Q: The target is a bacterial ferredoxin:thioredoxin reductase: MPSEKSLELIRKYVDKYLGKTGTFTHPEPEVTEAVVQGLAAHVDTLGKPLCPCRFYPDKQEEITRRTWICPCDDMQQYKYCHCMLFVSEGGLPITEYLPEDHDGRQSYGDVADPSPDKAPRCKRGK

The starting binder is a nanobody: QVQLQESGGGLVQAGGSLRLSCAASGRTFIIFPMGWFRKAPGKEREFVAAISWFGDTTYYADSVKGRFAFSRDNAKNTVYLQMNSLKPEDTAVYYCVAMKNFGGDPLEPSSYNYWGQGTQVTVSS

Modelled complex:
Amino acid sequence: MPSEKSLELIRKYVDKYLGKTGTFTHPEPEVTEAVVQGLAAHVDTLGKPLCPCRFYPDKQEEITRRTWICPCDDMQQYKYCHCMLFVSEGGLPITEYLPEDHDGRQSYGDVADPSPDKAPRCKRGK
Amino acid sequence: QVQLQESGGGLVQAGGSLRLSCAASGRTFIIFPMGWFRKAPGKEREFVAAISWFGDTTYYADSVKGRFAFSRDNAKNTVYLQMNSLKPEDTAVYYCVAMKNFGGDPLEPSSYNYWGQGTQVTVSS
Repeated sequence: MPSEKSLELIRKYVDKYLGKTGTFTHPEPEVTEAVVQGLAAHVDTLGKPLCPCRFYPDKQEEITRRTWICPCDDMQQYKYCHCMLFVSEGGLPITEYLPEDHDGRQSYGDVADPSPDKAPRCKRGK
Repeated sequence: QVQLQESGGGLVQAGGSLRLSCAASGRTFIIFPMGWFRKAPGKEREFVAAISWFGDTTYYADSVKGRFAFSRDNAKNTVYLQMNSLKPEDTAVYYCVAMKNFGGDPLEPSSYNYWGQGTQVTVSS
């Protein structure tokens, strides 16, 4: 079980970032809860909210980079959340800004940003 | 709540190929990483492969790396294990497995909450 302190930190961060980005939590609360608990567990064990949705050969080495520290590079660059933590109103990850051949477009199709005027302001990828 | 059903096992000659499938039913959005384990008579269960929820990260046991390919089709709630260049030592019951949360060790059987019934793979010389 993640600590109550880390859970509170992550829940506050999620609430603030939803507002900043104009994104939504997943319509099934169990998805959001699993990701929140995964992030909080990583705060407890690693000191950083490393994305829980990937396997890592070495988590201690991974946290020396910013790539998968929530909000990850893909979320900042493309508003695309691998974990479905920050999604469109319909519950799918935003894919509008992903490069055309990105796996996310192949998995979810073309999913528009509900709040293109909010951060991060992204450009369509090639 | 989640049911896992393997298929595609059978008898094959050494050097041959099989494709295992595992279909998930029920509340599949509460299963995240998936994997394959195998059990041969007289041996402990052995990790074969694991795949992340979106399929972007895949692990393989050293004994199968380069010969097996694990993939995931979330639209069909199905995963596939393509097994090429099969050897007699690959003979085992193969179990499809899934986690209901993140944070488990993909190599450890105890990390997986859901287990299929298993499908027999037999590789003859």

How does it sit?

A: The structures are modelled, so every effect on binding is a prediction, not a measurement. With each chain numbered sequentially, binder Pro33, Ala50, Ser52, Thr57, Tyr59 and Pro106 gather around target Phe55. In CDR2, Trp53 and Phe54 rest on target Cys83, and Asp56 forms a salt bridge with target Arg54. CDR3's Phe102 lies between a target helix, at Ala34, and a loop, at Pro52.

Q: Binder Phe54 touches target His82 and Cys83, and binder Thr57 hydrogen-bonds to target Arg54. Is F54N+T57S likely to strengthen binding?

A: No, it is probably neutral, so the start remains the reference. Both smaller residues only graze the target, but binder Trp53 gains a hydrogen bond to target His82's backbone, which may compensate.

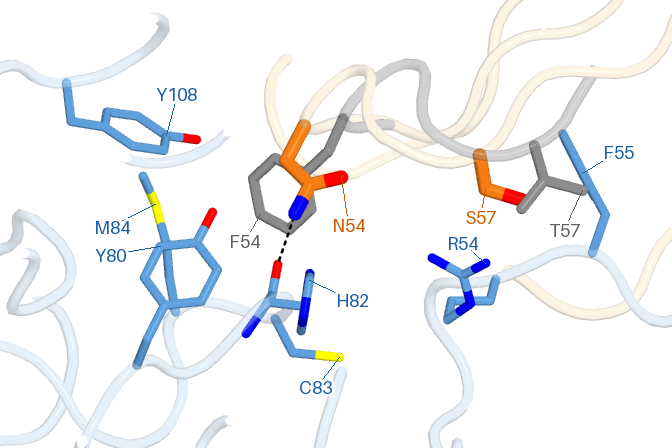
F54N+T57S near target Arg54, Phe55 and His82, with old side chains gray, new ones orange and target residues blue. Throughout, dashed lines are the polar contacts of just the one model drawn; the text follows the consensus of the predictions, so the two can differ.

Q: Binder Trp53 and Phe54 meet target Cys83, and binder Pro106 meets target Phe55. What would you expect from W53V+F54W+P106R?

A: Probably weaker binding. No reliable pose emerges, so contacts cannot explain it.

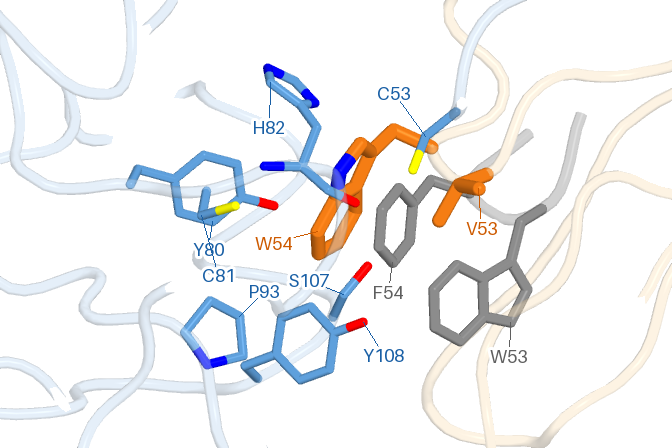
W53V+F54W near target Cys53, His82 and Tyr108.

Q: Does F29I+P106E affect binding at all? Besides that proline, it replaces CDR1's Phe29, which grazes target Glu30.

A: Yes, it is predicted to weaken it. The placement is uncertain, though both replacements of binder Pro106 may put an unwelcome charge beside target Phe55.

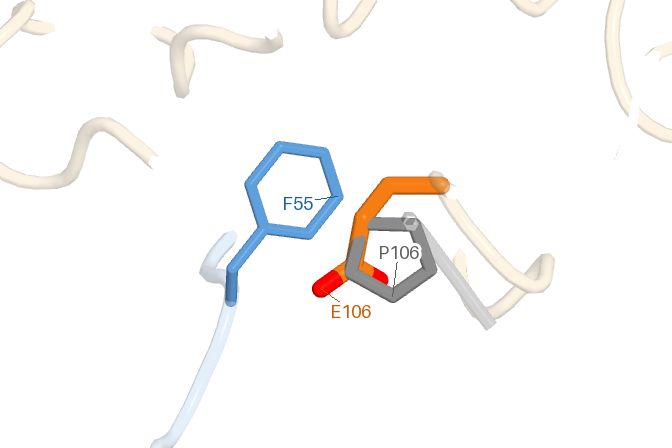
P106E beside target Phe55.

Q: Binder Ser52 touches target Phe55, Asp56 pairs with target Arg54, and Asn101 brushes target Ala34. Is S52I+D56S+N101W likely to help?

A: No, it probably weakens binding. Ile52 meets target Arg54 and Phe55, and Trp101 meets target Ala34, but the salt bridge goes and the pose shifts. Binder Pro33, Ala50 and Thr57 lose their packing on Phe55, suggesting that isoleucine crowds this pocket.

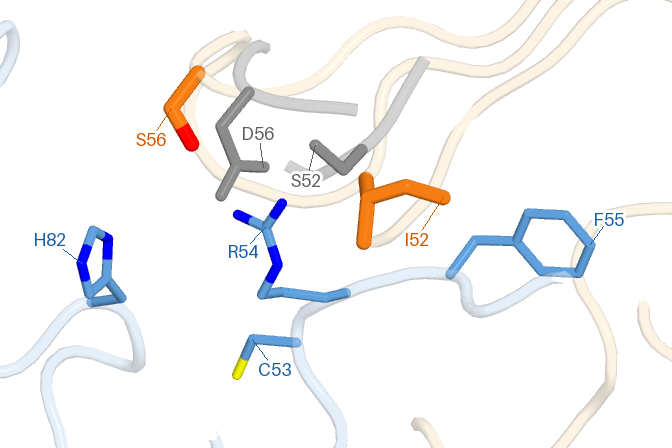
S52I+D56S near target Arg54 and Phe55.

Q: Binder Pro33 rests on target Phe55, while CDR3's Gly103 has no stable contact. What should P33V+G103T do?

A: Probably strengthen binding, and this becomes the reference. Val33 keeps the Phe55 contact, and Thr103 just reaches target Gln37, Gly38 and Ala41. Binder Trp53 adds target Val31, and Thr57 hydrogen-bonds to Phe55's backbone. The fit may be closer, though neither mutation can take sole credit.

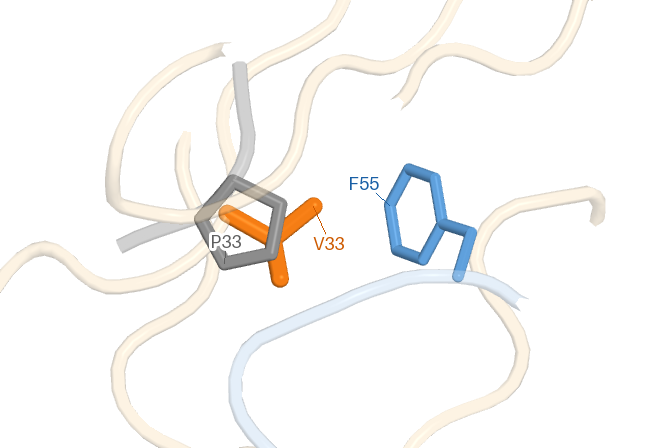
P33V beside target Phe55.

Q: Binder Ser52 touches target Phe55, Phe54 now covers target His82, Cys83, Met84 and Tyr108, and Thr103 skims the helix. Does S52G+F54N+T103G change binding?

A: Yes, predicted binding falls sharply. Asn54 hydrogen-bonds to target Tyr108 and His82's backbone, but Gly52 scarcely reaches Phe55 and Gly103 loses the helix. The glycines may also loosen their loops.

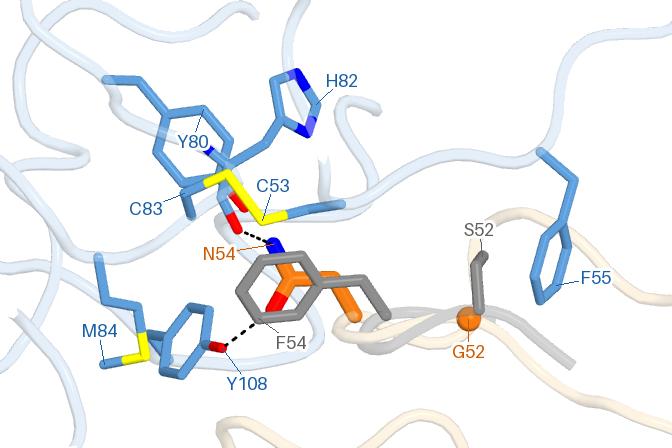
S52G+F54N near target Phe55, His82 and Tyr108.

Q: Binder Ile30 touches target Glu30, Trp53 meets target Val31, Cys53 and Cys83, and Thr58 grazes target Phe55. Is I30G+W53L+T58I likely to strengthen binding?

A: Yes, likely, and all three mutations enter the reference. Gly30 makes no lasting contact, while Leu53 and Ile58 only brush the target. However, binder Ile31 now settles against target Glu30, Val31 and Ala34. Removing bulk may let CDR1 reseat on this helix, despite some lost contacts elsewhere.

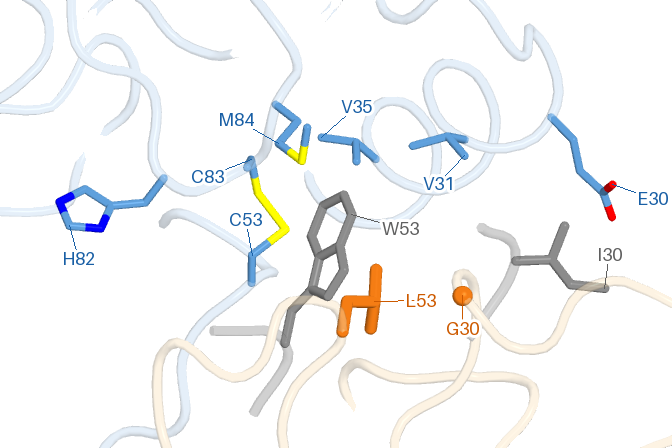
I30G+W53L near target Glu30, Val31 and Cys53.

Q: Binder Phe54 now touches target Val31, Cys53, Cys83 and Met84, and Thr57 bonds to target Phe55's backbone. What do you expect of F54I+T57F?

A: Probably much weaker binding. The pose shifts, with Ile54 on target His82 and Phe57 on target Phe55 and Pro57. Leaving the hydrophobic patch and losing threonine's hydrogen bond could both contribute.

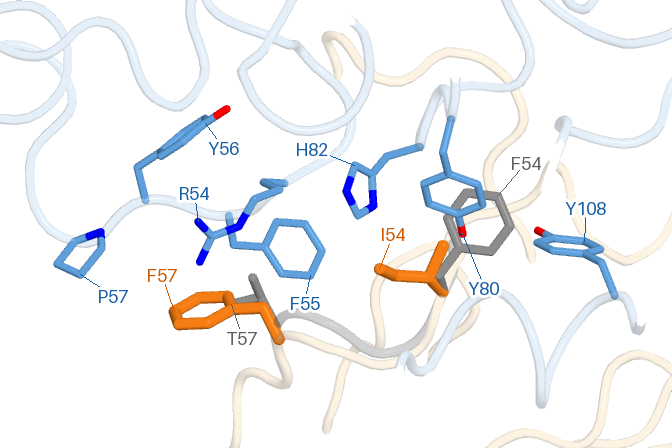
F54I+T57F near target Phe55, Pro57 and His82, with the old binder laid onto the new pose.

Q: Binder Ile51 grazes target Phe55, Leu53 grazes target Cys53, and Asp56 bonds to target Arg54 and His82. Does I51L+L53Y+D56V do anything?

A: Yes, it is expected to weaken binding greatly. Tyr53 gains packing and a hydrogen bond to target Val31's backbone, but Val56 merely leans on Arg54. Losing aspartate's salt bridge and hydrogen bond plausibly outweighs those gains.

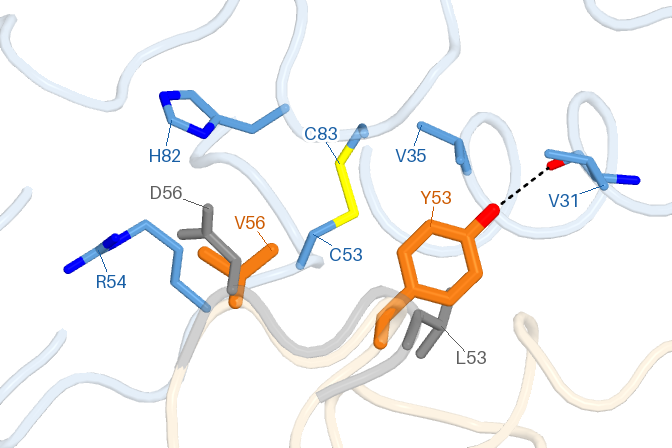
L53Y+D56V near target Val31, Arg54 and His82.

Q: Binder Ile31 lies along the target helix and Val33 on target Phe55. Thr103 now touches target Gly38 and His42, its backbone bonding to target Lys59. Is I31Y+V33I+T103Y likely to help?

A: No, it probably weakens binding substantially. Tyr31 trades target Ala34 for a hydrogen bond to target Glu28, and Ile33 keeps Phe55. Tyr103 meets target Ala41 but loses threonine's contacts, perhaps because its ring cannot fit so close to the helix.

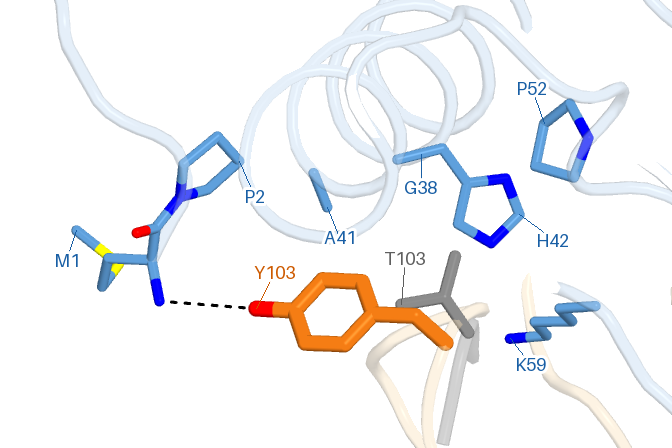
T103Y near target Gly38, Ala41, His42 and Lys59.

Q: What should F54N+D56E+T103Y do? It changes the binder residues on target Cys83, Arg54 and Gly38, respectively.

A: Probably weaken binding a great deal. In a shifted pose, Glu56 preserves the salt bridge and hydrogen bond. Asn54 bonds to target His82 but leaves the hydrophobic patch, and Tyr103 again holds only target Ala41. Those losses seem the likelier causes.

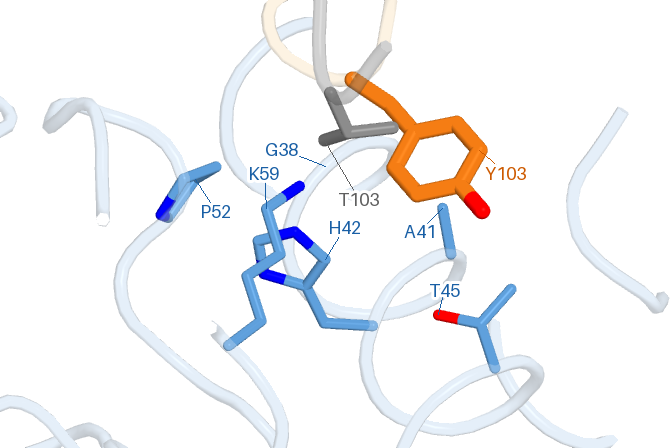
T103Y beside target Ala41, His42 and Thr45.

Q: Binder Val33 touches target Phe55, Thr103 holds the helix and target Lys59, and Asn113 has no steady partner. Does V33P+T103F+N113D matter?

A: Yes, computed binding is far weaker. Pro33 retains Phe55, and Asp113 stays unengaged. Phe103 moves to target Pro2, Gln37 and Ala41 without the Lys59 bond, again suggesting that a ring fits poorly here. Binder Ile31 also loses part of its helix contact.

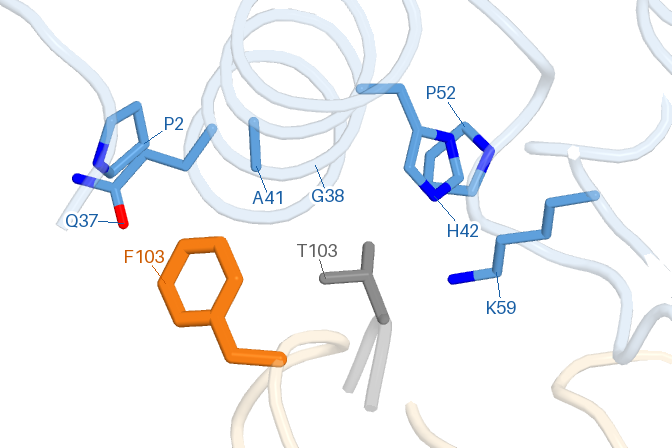
T103F near target Pro2, Gln37 and Ala41.

Q: Binder Arg27 forms a salt bridge with target Glu30, and Ile51 brushes target Phe55. Is R27N+I51W likely to strengthen binding?

A: No, it probably weakens it severely. There is no dependable pose to explain why, although asparagine cannot keep the salt bridge and tryptophan might distort CDR2.

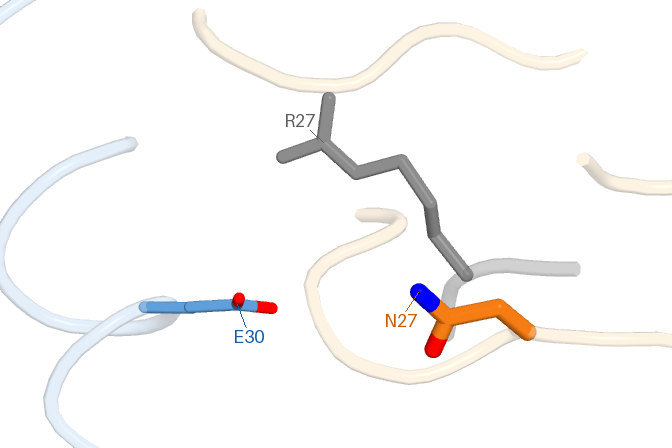
R27N beside target Glu30.

Q: Binder Phe102 sits against target Ala34 and Pro52, with Ile51 still at the edge of target Phe55. What would I51L+F102Y do?

A: Probably weaken binding greatly. Both replacements keep their contacts, so the cause is unclear. Elsewhere, binder Arg27 loses its salt bridge and Thr57 its hydrogen bond, perhaps through adjustments to the added hydroxyl or to leucine's shape.

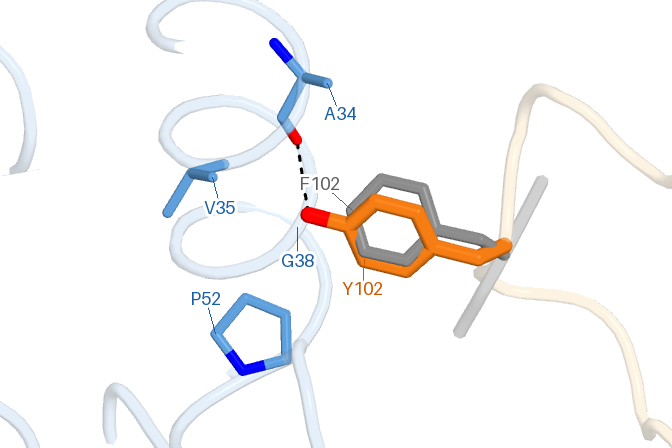
F102Y near target Ala34 and Pro52.

Q: Does N101D+F102L+P109E affect binding? Of these CDR3 residues, only Phe102 steadily touches the target, at Ala34 and Pro52.

A: Yes, it is predicted to strengthen it, and this becomes the reference. Leu102 keeps both partners, and binder Thr103 adds target Ala41, though Phe54 leaves target Cys53. The smaller leucine may let CDR3 settle closer. Neither new acid makes a stable contact, so their contribution is unexplained.

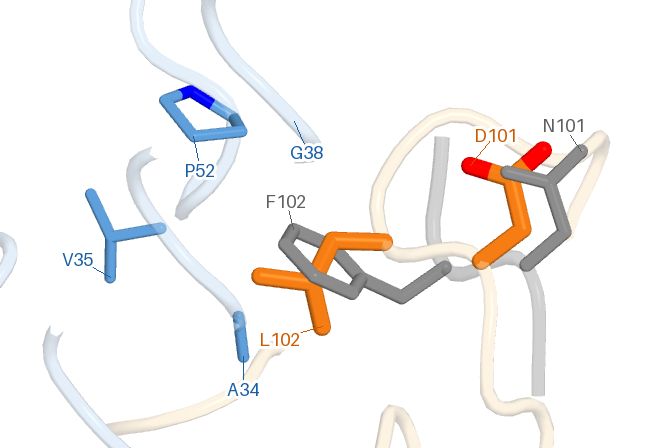
N101D+F102L near target Ala34, Gly38 and Pro52.

Q: Binder Thr28 skims target Glu28 and Glu30, while Thr57 touches target Arg54 and bonds to Phe55's backbone. Is T28I+T57I likely to help?

A: No, binding is probably much weaker. Ile28 rests on Glu30, and Ile57 keeps the packing but lacks threonine's hydroxyl. That hydrogen bond disappears, along with those from binder Ser52 to target Cys53 and binder Asp56 to target His82, suggesting an interdependent polar network.

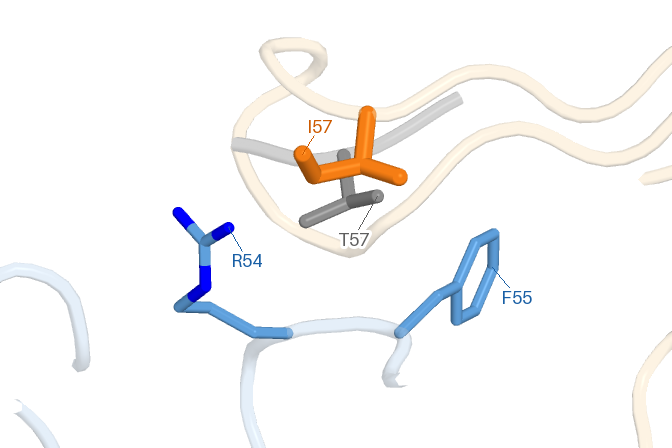
T57I beside target Arg54 and Phe55.

Q: Binder Ser52 and Tyr59 flank target Phe55 and bond to the backbones of target Cys53 and Tyr56. Binder Thr103 lies against the helix. What do you expect from S52T+Y59F+T103S?

A: Probably a large loss of binding, with no trustworthy pose to interpret. These conservative mutations add a branch beside Phe55, remove a bonding hydroxyl and trim a methyl from the helix contact, any of which might matter.

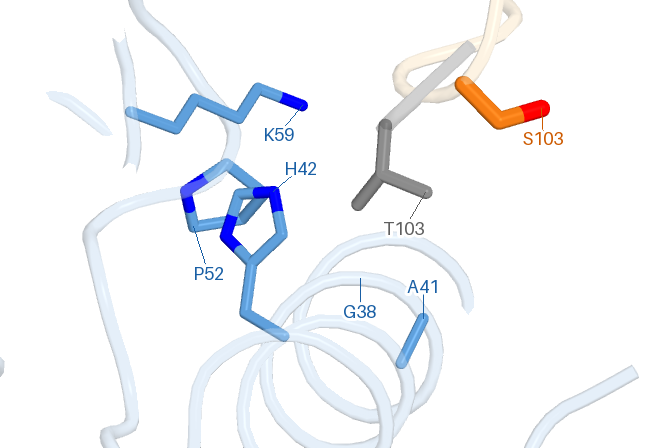
T103S near target Gly38, Ala41 and His42.

Q: Which design comes out best overall?

A: The one carrying I30G+P33V+W53L+T58I+N101D+F102L+G103T+P109E, predicted to bind far better than the start, with a confidently modelled interface: QVQLQESGGGLVQAGGSLRLSCAASGRTFGIFVMGWFRKAPGKEREFVAAISLFGDTIYYADSVKGRFAFSRDNAKNTVYLQMNSLKPEDTAVYYCVAMKDLTGDPLEESSYNYWGQGTQVTVSS

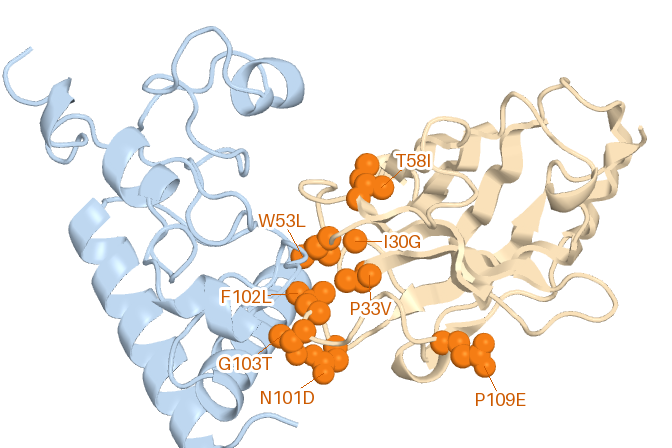
The final complex, with the target pale blue, the binder pale orange and side chains that differ from the start as orange spheres.

Q: What does this target want from a binder?

A: Every trial combines mutations, so preferences at single positions are inferences. The predictions favor enclosing target Phe55 with binder Val33, Ala50, Ser52, Thr57, Tyr59 and Pro106. Hydroxyl-bearing residues at binder positions 52, 57 and 59 suit the target loop's backbone, and an acid at 56 suits target Arg54 and His82.

Along the target helix, they favor modest side chains: aliphatic Ile31 and Leu102, and Thr103, with binder Arg27 pairing with target Glu30. Binder Leu53 and Phe54 supply hydrophobic cover for target Cys53, Cys83 and Met84, although F54N+T57S is tolerated in the starting design.

The predictions argue against charges at binder position 106, aromatic rings at 103, purely hydrophobic residues at 56 or 57, and replacing Ile51 or Ser52.